Design review of an antibody Fv against an ESAT-6-like protein

Target, an ESAT-6-like protein from Pseudonocardiaceae: MPEGYVVTGADLLKAKSDTQNVRDNSAANINNMRNQLAGIEGAWQGQAATAFHSLLERFNTASDRILQDLQTISENLGTAATQYGAREEESSQSLKNAGGGDFSF

Starting Fv, with heavy (H:) and light (L:) chains each numbered sequentially: VH: QVQLQESGPGLVAPSQSLSITCTVSGFSLSTYKVNWVRQPPGKGLEWLGMISYDGSTTYNSALKSRLSISKDNSKSQVFLKMNSLHTDDTARYYCAREFFRFLTYWGQGTTLTVSS VL: DIVLTQSPASLSASVGETVTITCRASGNIFDNLAWYQQKQGKSPQLLVYYANNLADGVPSRFSGSGSGTQYSLKINSLQPEDFGSYYCQHHGNGLMTFGGGTKLEIK

Every structure and binding outcome here is a computed prediction, not a measurement.

Round 1. The L:Asn53→Ser variant is dropped, with weaker predicted binding than the starting design, which remains the reference. In CDR-L2, L:Asn53 hydrogen-bonds to target Asn31 and Asn35. Serine may be too short to bridge them, although the variant has no reliable pose to confirm this.

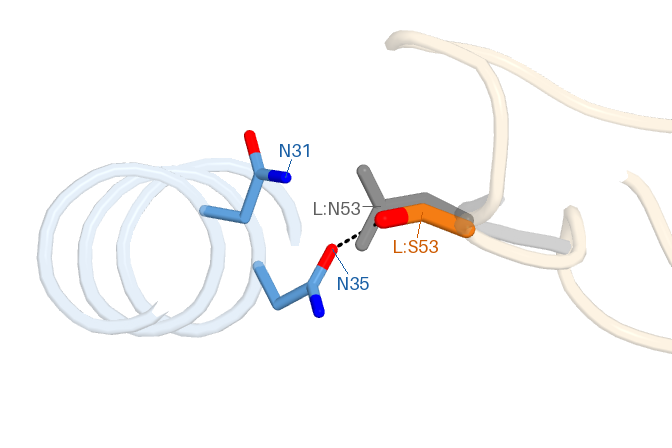
L:Asn53→Ser beside target Asn31 and Asn35, with the old side chain gray, the new one orange and target residues blue. Here and below, any dashes link polar atoms that lie close in one sampled model; only those that persist from model to model count as bonds in the text.

Round 2. With H:Tyr32→Lys, predicted binding weakens, and the reference stands. This CDR-H1 tyrosine hydrogen-bonds to target Glu41 and rests against both it and His53. Lysine cannot be placed with confidence, but its complementary charge apparently does not make up for the ring and hydroxyl.

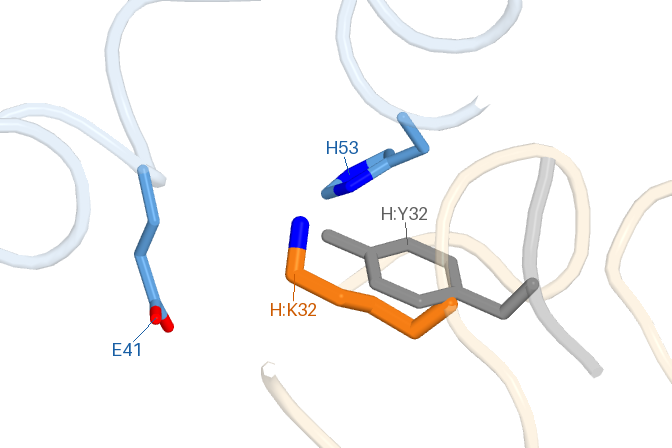
H:Tyr32→Lys beside target Glu41 and His53.

Round 3. If H:Arg101→Tyr is made, binding is likely to be poorer, so arginine stays. From CDR-H3 it lies against target Asn60 and forms a salt bridge with Asp64. Neutral tyrosine cannot supply that charge pair, and its ring may fit badly, though the new geometry is uncertain.

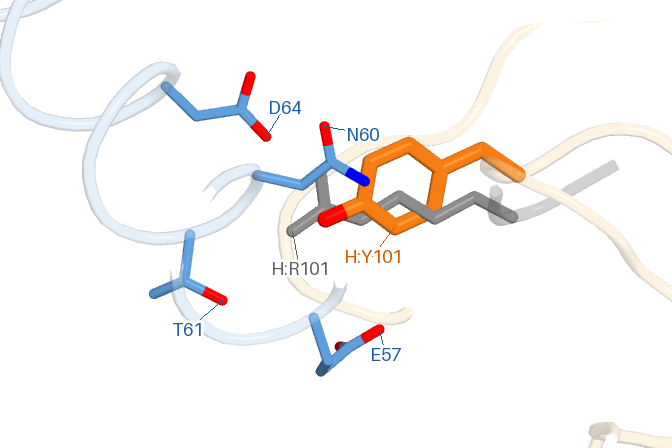
H:Arg101→Tyr among target Glu57, Asn60, Thr61 and Asp64.

Round 4. After H:Phe100→Pro and H:Arg101→Gly together, the computed strength of the interaction is largely undisturbed, and neither is adopted. H:Phe100 covers target Arg34, Leu37, Leu56 and Asn60, whereas proline meets His53 and Leu56; glycine gives up the arginine's contacts. H:Arg97 also loses its salt bridge to target Glu41, and H:Phe99 leaves target His53, which gains a backbone hydrogen bond with H:Thr31. H:Glu98 comes near the similarly charged target Glu57. The loop may rearrange, but the contacts do not explain why these losses are tolerated.

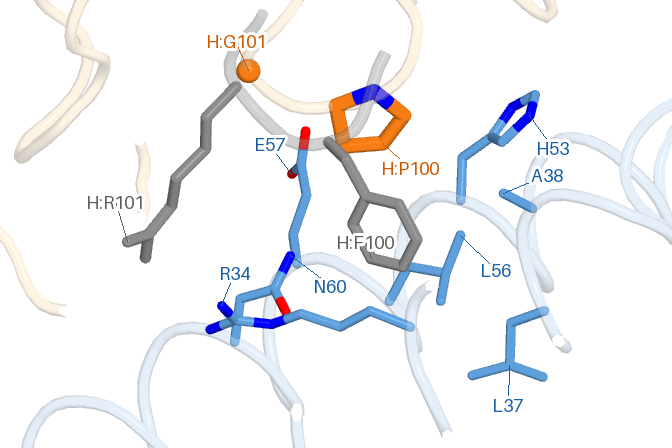
H:Phe100→Pro and H:Arg101→Gly among target Arg34, Leu37, His53, Leu56 and Asn60.

Round 5. The likely effect of H:Tyr53→Ile is that binding gets neither stronger nor weaker, and the reference is unchanged. The CDR-H2 tyrosine leans on target His53. Its ring may be dispensable, but the variant's pose is too doubtful to show whether isoleucine takes over the contact.

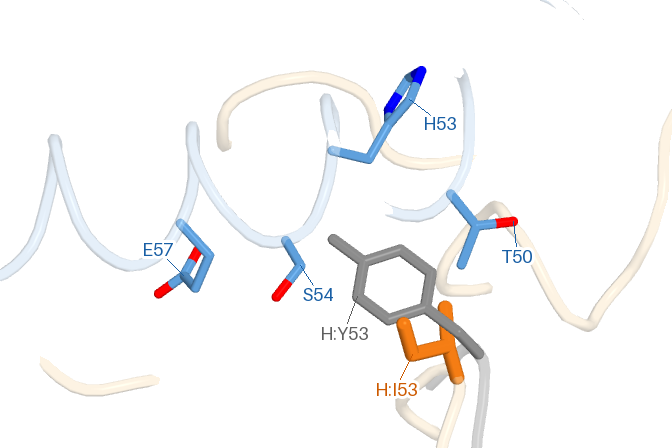
H:Tyr53→Ile near target Thr50, His53, Ser54 and Glu57.

Round 6. The H:Tyr32→Gln variant is predicted to bind worse and is set aside. Glutamine could in principle hydrogen-bond to target Glu41, but no dependable pose emerges. Taken with lysine, it suggests that a flexible polar chain cannot replace a ring that also lies against target His53.

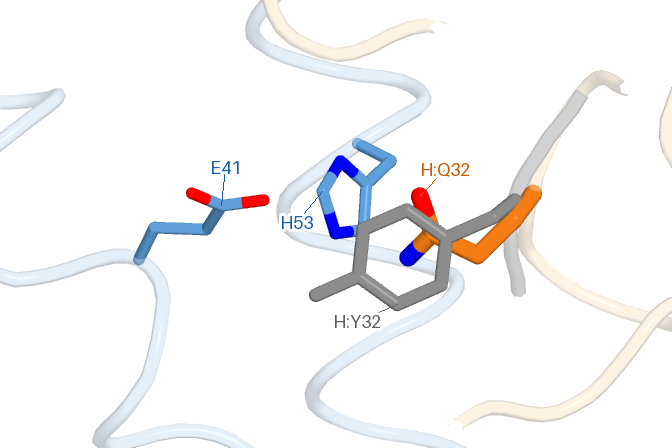
H:Tyr32→Gln laid onto the earlier design's pose, with target Glu41 and His53.

Round 7. With L:Asn53→Thr, modelled binding weakens, so asparagine is retained. The variant's placement is unresolved. Both small hydroxyl residues fall short, which suggests that target Asn31 and Asn35 are better served by an amide, with its longer reach and separate donor and acceptor.

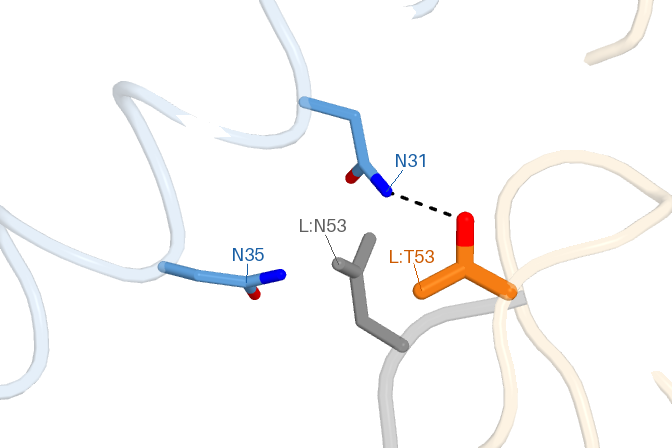
L:Asn53→Thr beside target Asn31 and Asn35.

Round 8. If H:Ser30→Thr is made, binding is expected to be better, and this variant becomes the reference. The CDR-H1 serine has a backbone hydrogen bond with target Thr50, while threonine only grazes that residue. The contacts do not account for the gain; the branched side chain might help shape the loop.

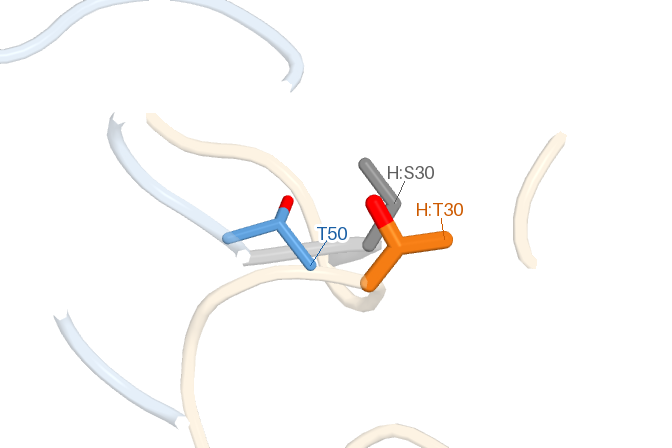
H:Ser30→Thr beside target Thr50.

Round 9. Due to H:Phe99→Arg, the predicted interaction is severely undermined, and the change is discarded. This CDR-H3 ring sits among target Ala38, Glu41, His53 and Leu56. Arginine yields no trustworthy pose, and its charge probably suits this partly hydrophobic patch poorly despite the nearby glutamate.

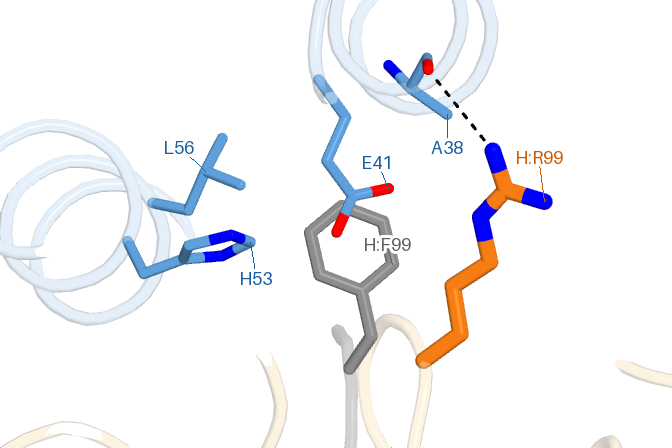
H:Phe99→Arg among target Ala38, Glu41, His53 and Leu56.

Round 10. The expected effect of L:Asn52→Trp is that binding stays about the same, so it is not taken forward. A CDR-L2 hydrogen bond to target Asn31 gives way to glancing contact with Ala28 and Asn31. The bond seems expendable, and the large ring finds little surface to cover.

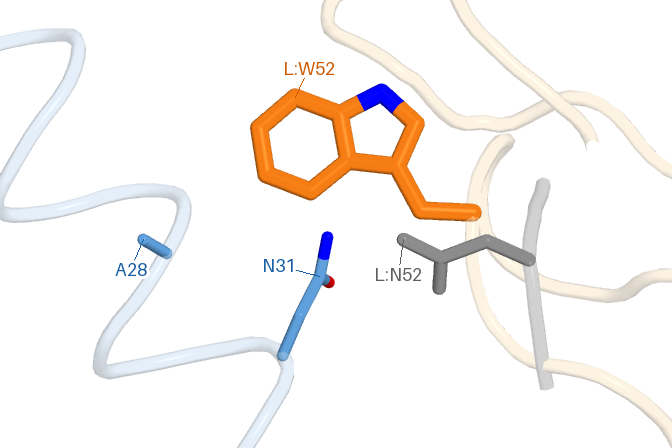
L:Asn52→Trp beside target Ala28 and Asn31.

Round 11. The variant with L:Tyr49→Trp and L:Gly94→Asp is predicted to bind better and becomes the reference. The framework tyrosine hydrogen-bonds to target Asn35 and touches Ala38; tryptophan instead spreads across Arg34, Asn35 and Ala38. In CDR-L3, where glycine has no lasting contact, aspartate sits near target Glu57, a potentially repulsive pairing. H:Phe100 gains contact with target Phe59, and L:Asn53 regains a hydrogen bond to target Asn35. Broader packing is a plausible contributor, but neither change is tested alone.

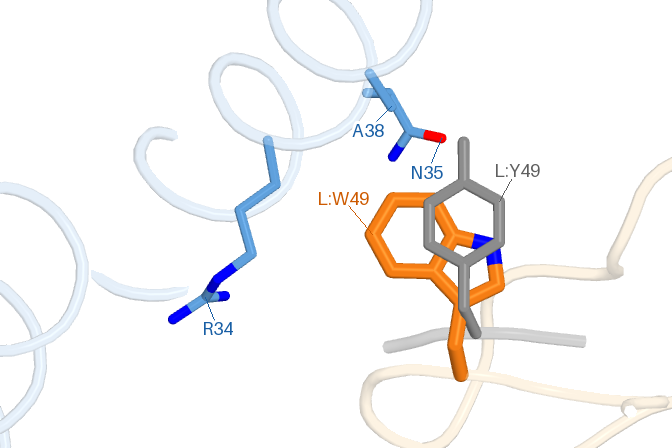
L:Tyr49→Trp beside target Arg34, Asn35 and Ala38.

Round 12. With L:Asp31→Phe, predicted binding improves greatly, giving a new reference. This CDR-L1 aspartate forms a salt bridge with target Arg23 in the starting design but by now only brushes it. Phenylalanine lies on target Ala27, Ala28 and Asn31, where the small alanines probably offer a ring an accessible nonpolar surface. Farther away, H:Thr31 gains a hydrogen bond to target Thr50 and a backbone one to His53. The improvement comes even though L:Trp49 leaves target Arg34 and Asn35, L:Asn53 loses its bond to target Asn31, and H:Arg101 nears the positive target Arg34.

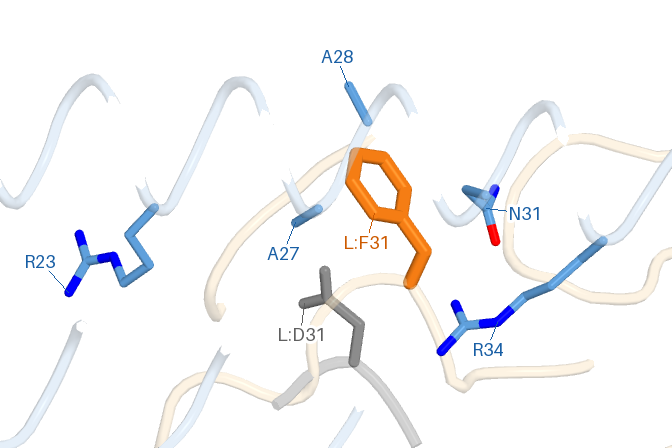
L:Asp31→Phe among target Arg23, Ala27, Ala28 and Asn31.

Round 13. If H:Thr31→Asn and H:Phe100→Leu are made, binding is likely to be far poorer, so both are rejected. Asparagine keeps the hydrogen bond to target Thr50 but loses Ala49 and His53. Leucine keeps target Ala38 and Leu56 but no longer reaches Arg34, Leu37 or Asn60. Hydrogen bonds from L:Phe30 to target Arg34 and from L:Tyr50 to target Asn60 also disappear, while H:Tyr53 meets target Glu57 and L:Asp94 moves away from it. Thinner packing may explain the loss, which cannot be assigned to either change.

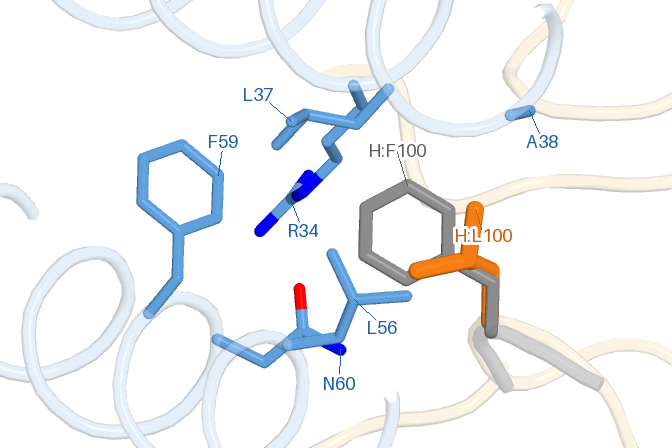
H:Phe100→Leu among target Arg34, Leu37, Ala38, Leu56 and Asn60.

Round 14. Due to L:Phe31→Ala and L:Asp94→Asn, the modelled interaction is badly undermined, and the reference holds. Alanine has no persistent contact where the ring covers target Ala27, Ala28 and Asn31. Asparagine removes the like-charge pairing with target Glu57 and hardly reaches it. The indirect contact shifts of round 12 also reverse. That points toward loss of the ring, although this pair does not isolate it.

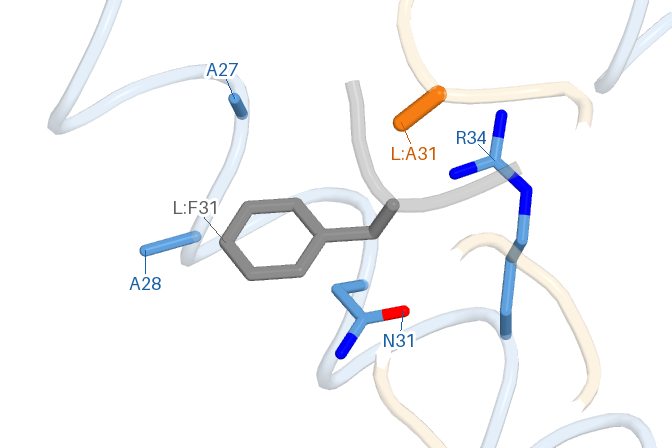
L:Phe31→Ala near target Ala27, Ala28, Asn31 and Arg34.

Round 15. The likely effect of H:Arg101→His is that binding gets weaker, so arginine is kept. Histidine touches and hydrogen-bonds to target Asn60 and avoids the like-charge approach to Arg34, but forfeits the salt bridge to Asp64. The bridge appears to be worth more, at least when the rest of the loop is unaltered.

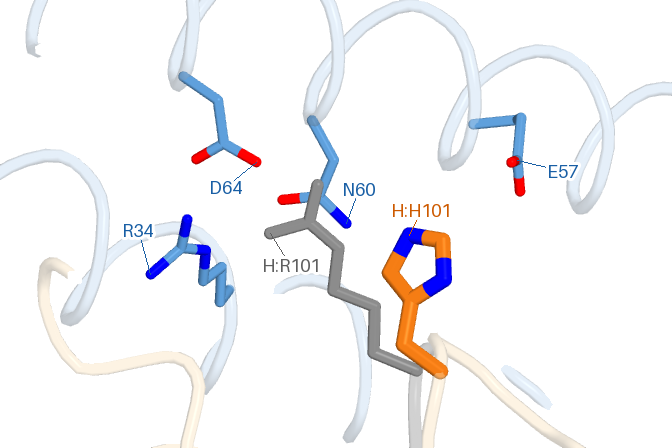
H:Arg101→His among target Arg34, Glu57, Asn60 and Asp64.

The best design carries H:Ser30→Thr, L:Asp31→Phe, L:Tyr49→Trp and L:Gly94→Asp. It is predicted to bind far better than the start, and its interface is modelled with confidence.

Final sequence: VH: QVQLQESGPGLVAPSQSLSITCTVSGFSLTTYKVNWVRQPPGKGLEWLGMISYDGSTTYNSALKSRLSISKDNSKSQVFLKMNSLHTDDTARYYCAREFFRFLTYWGQGTTLTVSS VL: DIVLTQSPASLSASVGETVTITCRASGNIFFNLAWYQQKQGKSPQLLVWYANNLADGVPSRFSGSGSGTQYSLKINSLQPEDFGSYYCQHHGNDLMTFGGGTKLEIK

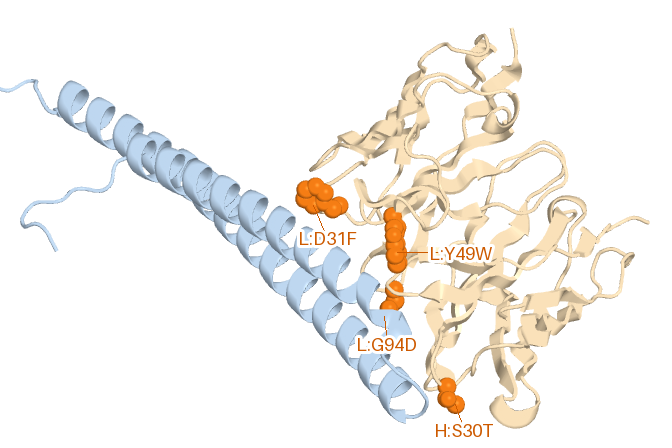
The final complex, with the target pale blue, the binder pale orange and side chains that differ from the start as orange spheres.

Against this target's helices, the predictions favor aromatic packing flanked by matched polar groups. H:Phe99 and H:Phe100 cover the patch around target Leu37, Ala38 and Leu56, and L:Phe31, the largest gain from a single change, covers target Ala27 and Ala28. They also favor tyrosine at H:32 for target Glu41 and His53, an amide at L:53 for target Asn35, arginine at H:101 for target Asp64, and threonine at H:30. L:Trp49 and L:Asp94 are supported only as a pair. Salt bridges from H:Lys33 to target Glu57 and from H:Arg97 to target Glu41 are present but not directly tested, while H:53 and L:52 each tolerate the one replacement tried.

The predictions disfavor arginine at H:99, flexible polar chains at H:32, small hydroxyl residues at L:53, and tyrosine or histidine at H:101. Paired changes that shrink L:Phe31 or H:Phe100 can cost heavily, although proline at H:100 with glycine at H:101 is tolerated without gain.